User: How can a small helical binder cover a protein surface where greasy side chains lie among polar and charged ones? It has to bury the former without stranding the latter. My target is the GST C-terminal domain of probable glutathione transferase omega-2 from Caenorhabditis briggsae.

Target sequence: DPYEKVQQKLLLERLAAVAPAFYAAAQAANNPEGRDEKYAALVKAFEDAEKLLTGDFFSGKAKPGFADYLIFPNYQRVFWLSHILPNSPFSSESFPGPNFPKLAKWYRTLDSIPEVAAASQPTEMGVGF

Starting 63-residue minibinder: MTKLEIYFIVNEQDIKQLKKILKLEPYFEESGNKKLFKKIKRLYKKSKRLKKILKKLLKEEKQ

Structure prediction before any mutation:
């Protein structure tokens, strides 16, 4: 369905904004004058993603779909590396944090899928999520 | 989606993200995270090798 393909592409482009926002925040983290702006942009990207998650999965169905699997690593890498940001705006206990309850549930669900965990190789990173 | 397709899609995206993270080497050095950066480099290499394996398996699955 061409309409659904266009809508999925637009969704993925919006969700993908989290990655460059994180990289900008990491590059600015040692510069107090500029990092607050970059941290705010990163939080905004998560706020946007939280609003875009209208059900349990970005697939719009009861199970994860292509969009969920494609975009999940963008969020997982932010989780794994966010603790190296001074005064990180995220919570590792309930990543991304209490202001993002839908994304937090989504993240835990995807993180528990064997194929996702196998590709991520969390043991290699020394993080046991 | 099949389990192989899921594995391939996630691994492809991991490679893309890890490649971008490798460009942050100075930040890892400045923040005292040199060991973590080495693990990221190892993970990137492993994911690249895994991609080759998954491509072969997916090709066989399509027959």

Expert: That depends on both the shape and the polarity of each side chain. All structures and outcomes here are model predictions, not laboratory measurements. Each mutant is compared with the baseline, the best design up to that point, and every replacement is in the binder.

User: What happens with Y7F, Q17T and R42K together?

Expert: In helix 1, Y7 touches target A118 and A119, and Q17 hydrogen-bonds to target Y23 and N74. In helix 2, R42 forms a salt bridge with target E124. The mutant is strongly disfavored by the calculation. No reliable bound arrangement emerges, and the blame cannot be divided among the replacements.

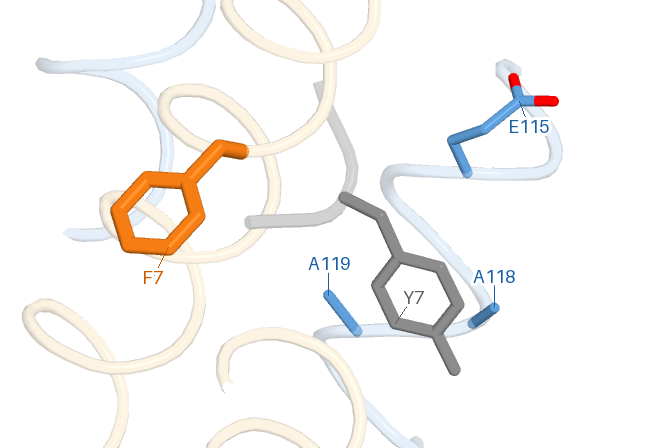
Y7F laid onto the baseline pose near target E115, A118 and A119, with the old side chain gray, the new one orange and target residues blue. In every panel, a dashed line is a polar contact in that particular model; the text follows the consensus of the predictions, so the two can differ.

User: What about V10R?

Expert: V10, in helix 1, nestles against target Y69, V116 and A119. Arginine is predicted to diminish binding greatly. The binder has no dependable placement, perhaps because a long, charged side chain cannot fit this small nonpolar space.

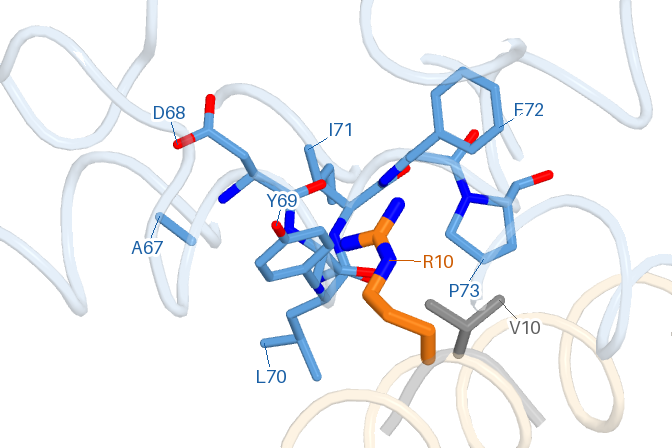
V10R laid onto the baseline pose near target Y69, L70 and P73.

User: And M1Y?

Expert: M1, in the N-terminal loop, lies against target F66 and Y69. The calculation disfavors this replacement. Tyrosine keeps F66 but loses Y69, and binder I21 loses target Y23. Flexible methionine may follow these aromatic surfaces better than a rigid ring.

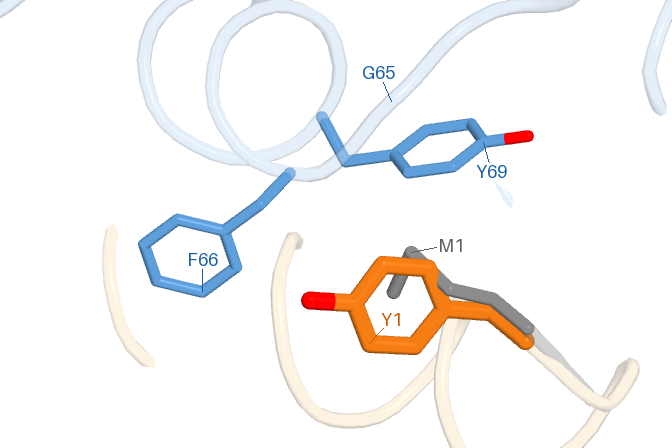
M1Y beside target G65, F66 and Y69.

User: How does Q17D fare?

Expert: Q17 hydrogen-bonds to target Y23 and N74 from the middle of helix 1. On this baseline, aspartate is predicted to diminish binding sharply. The modelled complex becomes uncertain. One possible cause is repulsion from binder D14, another negative charge a helical turn away.

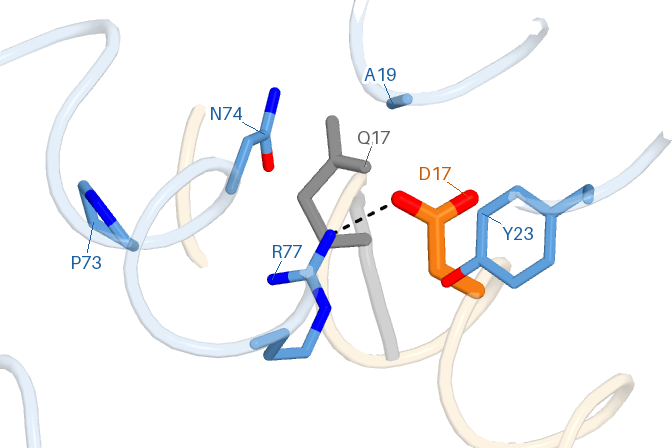
Q17D near target Y23, N74 and R77.

User: What does D14Y do?

Expert: D14 touches target P73 and forms a salt bridge with target R77. Predicted binding is essentially unchanged, so the baseline stays. Tyrosine keeps P73, reaches target W80, A119 and S120, and hydrogen-bonds to target Q76. That added surface may offset losing the salt bridge and a hydrogen bond from binder Q17 to target Y23.

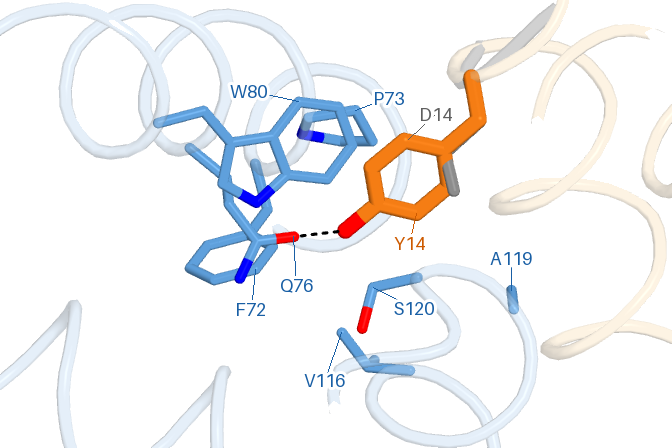
D14Y among target P73, Q76, W80, A119 and S120.

User: What about V10I?

Expert: Valine's neighbors are again target Y69, V116 and A119. Isoleucine is heavily disfavored by the calculation, leaving no trustworthy pose. Since it adds only a methylene group, this result and V10R together suggest a tight size limit.

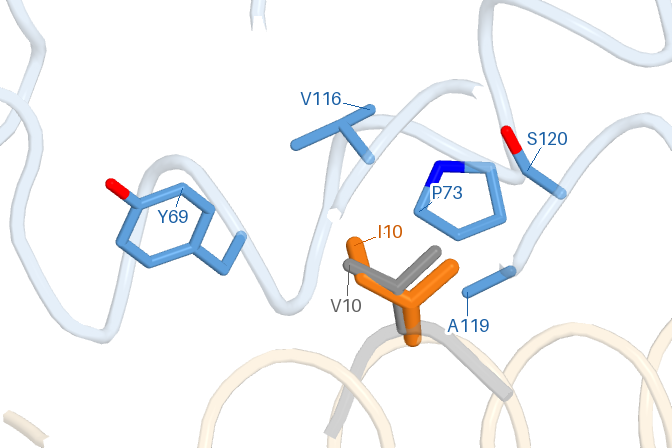
V10I near target Y69, P73, V116 and A119.

User: And L24Y?

Expert: L24, farther along helix 1, rests against target Q27. The replacement is predicted to diminish binding. Tyrosine touches target Y23 as well as Q27, but binder F28 loses target L81, so the ring may gain its contact at a neighbor's expense.

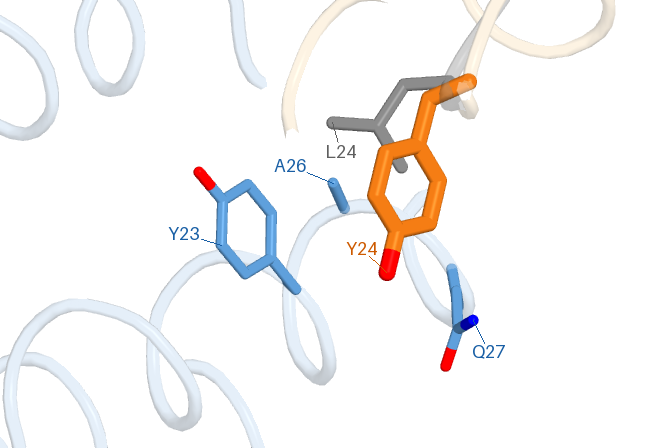
L24Y beside target Y23, A26 and Q27.

User: How about Y27F?

Expert: Y27, late in helix 1, contacts target A26, A29, N30 and I84, and hydrogen-bonds to the I84 backbone. Phenylalanine is predicted to boost binding, and this mutant becomes the baseline. The ring keeps A26, A29 and I84, gives up N30 and adds target L85. This mostly nonpolar patch seems to suit a plain ring, even without the hydrogen bond.

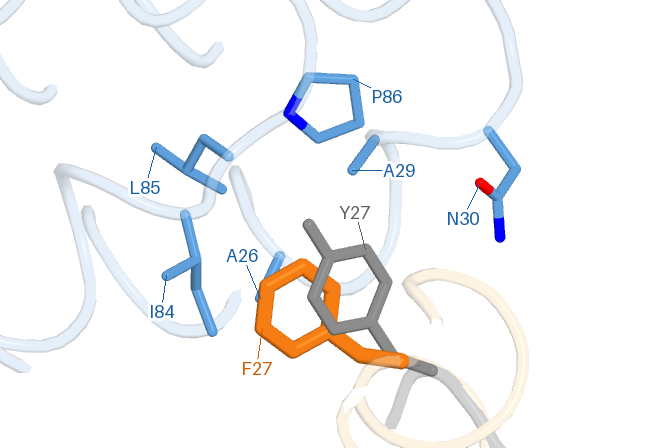
Y27F among target A26, A29, N30, I84 and L85.

User: What comes of combining D14S, Q17D and I40L?

Expert: D14 touches target P73 and pairs with R77, Q17 meets target Y23 and N74, and I40 in helix 2 touches target M125. The combination is favored by the calculation, and all three replacements enter the baseline.

S14 hydrogen-bonds to target R77, while D17 lies against that arginine and hydrogen-bonds to Y23 and N74. In helix 2, L40 and L36 gain target L81, and L43 gains target W80. Q17D alone is strongly disfavored, so context matters. Removing the charge at 14 may allow one at 17, though no mutant isolates that explanation.

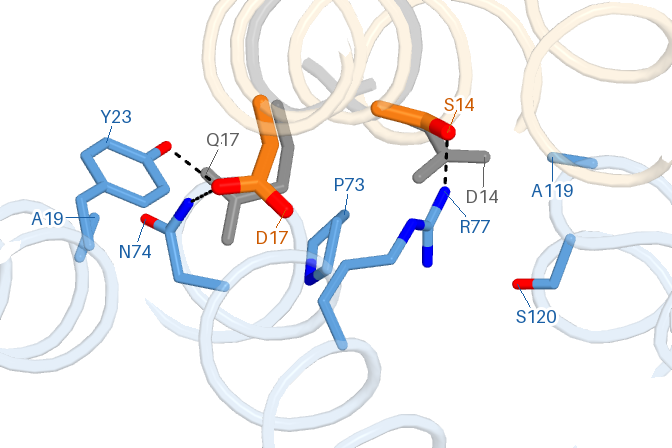
Q17D and D14S near target Y23, P73, N74 and R77.

User: What does I21F do?

Expert: I21, in helix 1, sits against target Y23, R77 and L81. Phenylalanine is disfavored by the calculation. It keeps those partners and adds target F22, but binder D17 loses its hydrogen bond to Y23 and its contact with R77 while engaging target N74 more. The bulkier ring probably disturbs that polar network.

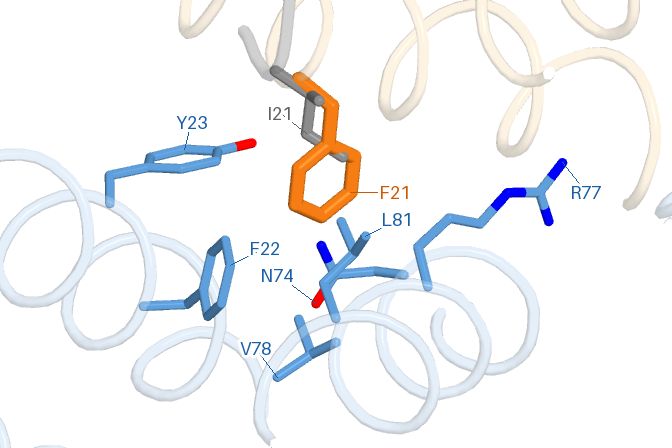
I21F among target F22, Y23, R77 and L81.

User: And D17F?

Expert: D17 hydrogen-bonds to target Y23 and N74 and touches R77. This replacement is predicted to diminish binding. The ring spreads over target A19, F22, Y23, N74 and R77 without those hydrogen bonds, and binder L18 and I21 lose R77. Broader contact apparently cannot replace polar pairing here.

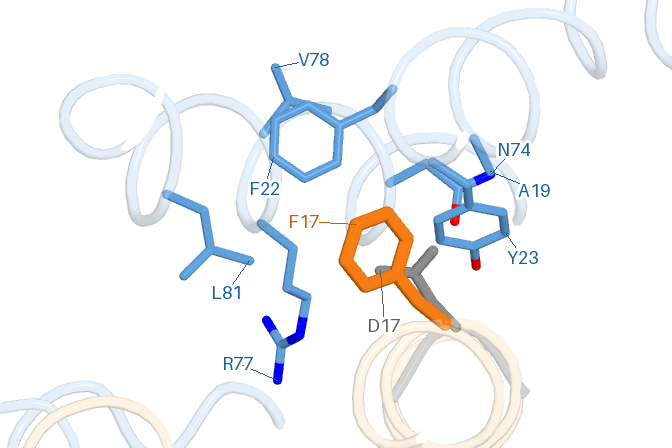
D17F among target A19, F22, Y23, N74 and R77.

User: What about Q13D?

Expert: Q13, in helix 1, touches target L70 and P73 and, in this baseline, hydrogen-bonds to target N74. The calculation strongly disfavors aspartate. The L70 and P73 contacts persist, but the hydrogen bond goes. A likely cost is placing a charge against nonpolar surface, one turn from binder D17.

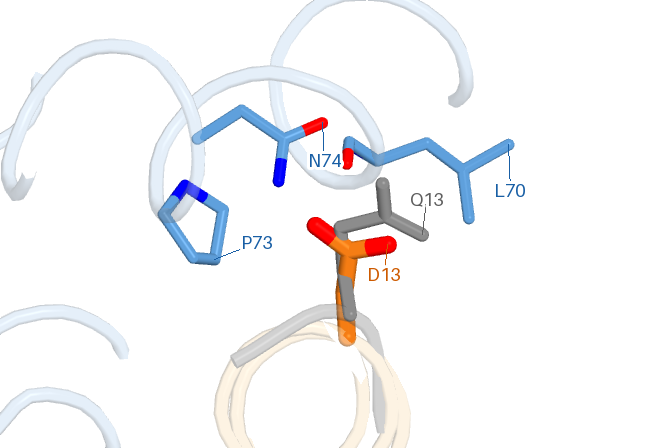
Q13D beside target L70, P73 and N74.

User: How does L36K fare?

Expert: L36, in helix 2, leans on target L81 and I84. The prediction hardly moves, and the baseline keeps leucine. Lysine retains only I84, while binder L24 gains target A26. The position may be open enough for the charged tip to reach water.

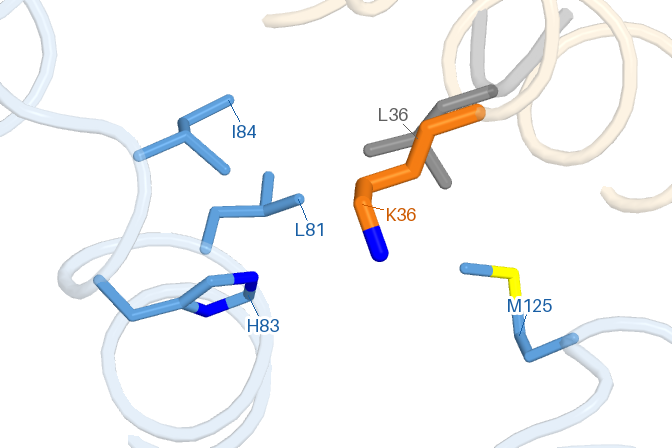
L36K near target L81, H83 and I84.

User: And F8Y?

Expert: F8, in helix 1, has no persistent contact with the target. The calculation is about indifferent to tyrosine, which is not carried forward. It finds no steady partner either, as expected away from the interface.

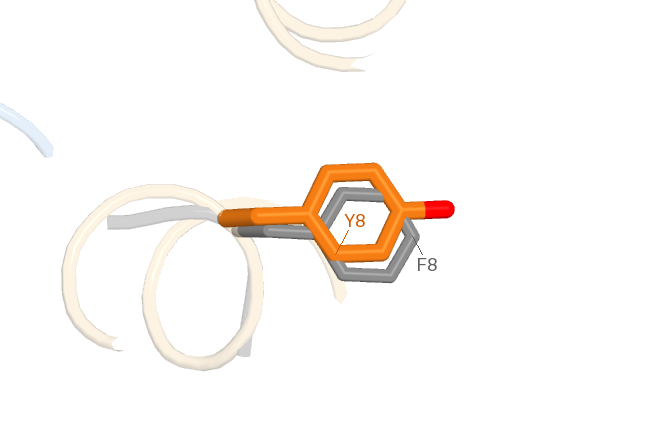
F8Y, with no target residue close enough to draw.

User: What about Q13A, E30K and N33K together?

Expert: Q13 touches target L70 and P73 and hydrogen-bonds to N74. E30, late in helix 1, hydrogen-bonds to target N30, and N33 in the loop touches target I84. Predicted binding stays about level, so the baseline stands. Both hydrogen bonds vanish, but A13 still meets L70 and P73, K30 meets N30, and K33 meets I84. Unless the replacements compensate for one another, Q13D's penalty probably owes more to charge than to a lost bond.

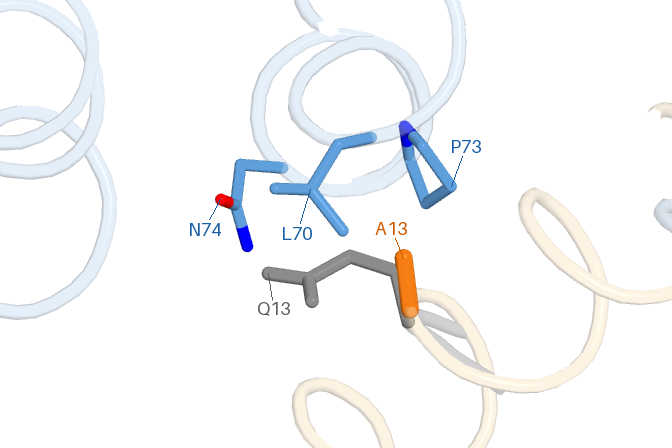
Q13A beside target L70, P73 and N74.

User: And L18K with F27L and L36V?

Expert: L18, in helix 1, touches target R77. F27 covers target A26, A29, I84 and L85, and L36 meets target L81 and I84. The set is predicted to diminish binding severely, with no credible docked arrangement. Lysine near arginine and smaller nonpolar side chains could each contribute, but their effects cannot be separated.

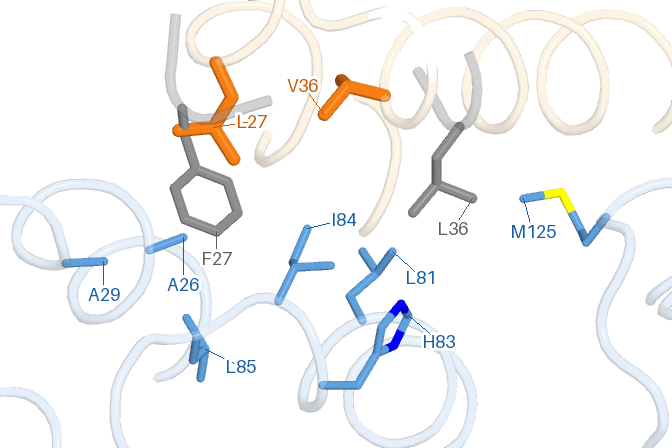
F27L and L36V laid onto the baseline pose near target A26, A29, L81, I84 and L85.

User: What does D17Y do?

Expert: D17 lies against target R77, hydrogen-bonded to target Y23 and N74. Tyrosine is disfavored by the calculation. It touches target A19, N74 and R77 but restores neither bond, and binder L40 loses target L81. As with phenylalanine, a large ring seems poorly matched to this polar cluster.

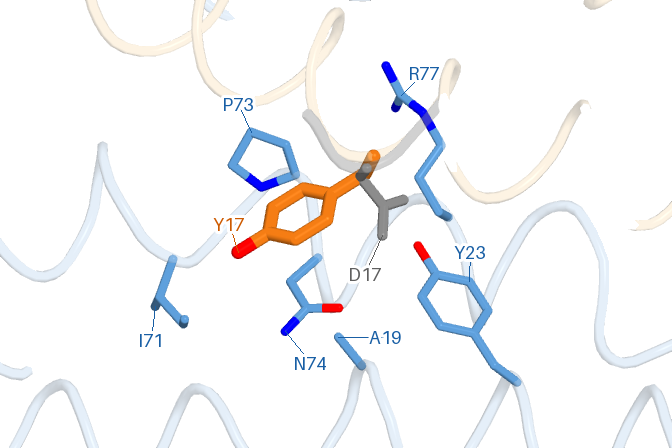
D17Y near target A19, Y23, N74 and R77.

User: How about F27W?

Expert: F27 contacts target A26, A29, I84 and L85. Tryptophan leaves predicted binding much the same, so phenylalanine stays. The larger ring adds target F22 and L81 but loses A29, suggesting that the patch accommodates extra bulk without rewarding it.

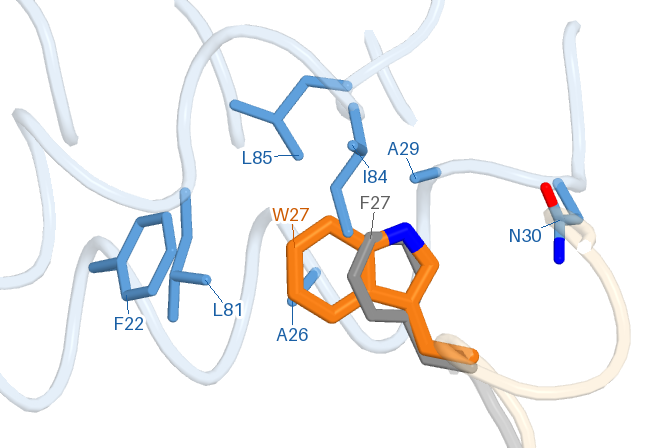
F27W among target F22, A26, A29, L81, I84 and L85.

User: And Y7M?

Expert: Y7 rests on target A118 and A119. Methionine is predicted to boost binding and joins the baseline. It keeps A119 and trades A118 for target E115, while binder L50 gains A119 and binder L24 gains target A26. A slimmer, flexible side chain may let both helices settle more closely.

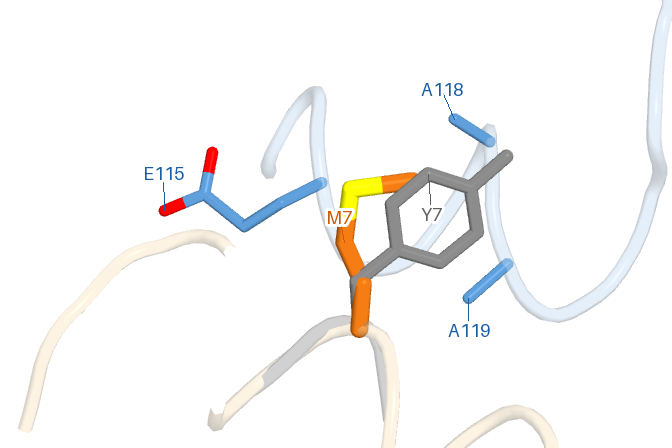
Y7M beside target E115, A118 and A119.

User: Which design comes out best overall?

Expert: The one carrying Y7M, D14S, Q17D, Y27F and I40L. The calculation strongly favors it over the start, and its interface is predicted with confidence.

Final sequence: MTKLEIMFIVNEQSIKDLKKILKLEPFFEESGNKKLFKKLKRLYKKSKRLKKILKKLLKEEKQ

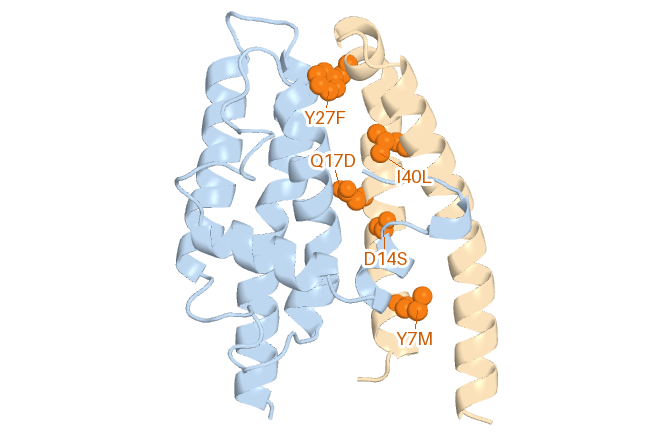
The whole final complex, with the target pale blue, the binder pale orange and side chains that differ from the start as orange spheres.

User: So what does this target want from a binder?

Expert: The predictions favor a long helix with nonpolar contacts on either side of a polar center. At one end, they prefer flexible methionines at binder positions 1 and 7, and a small valine at 10 against target Y69 and A119. At the other, they prefer isoleucine at 21, leucine at 24, and phenylalanine or tryptophan at 27 against target A26, I84 and L85. Leucines in helix 2 add cover around target W80 and L81.

In the center, they favor an uncharged residue at binder position 13, with S14 and D17 engaging target R77, Y23 and N74, a pairing that arrives together with L40. They argue against larger side chains at 10, aspartate at 13, aspartate at both 14 and 17, and aromatic rings at 1, 17, 21 or 24, where any added contact tends to cost an existing one.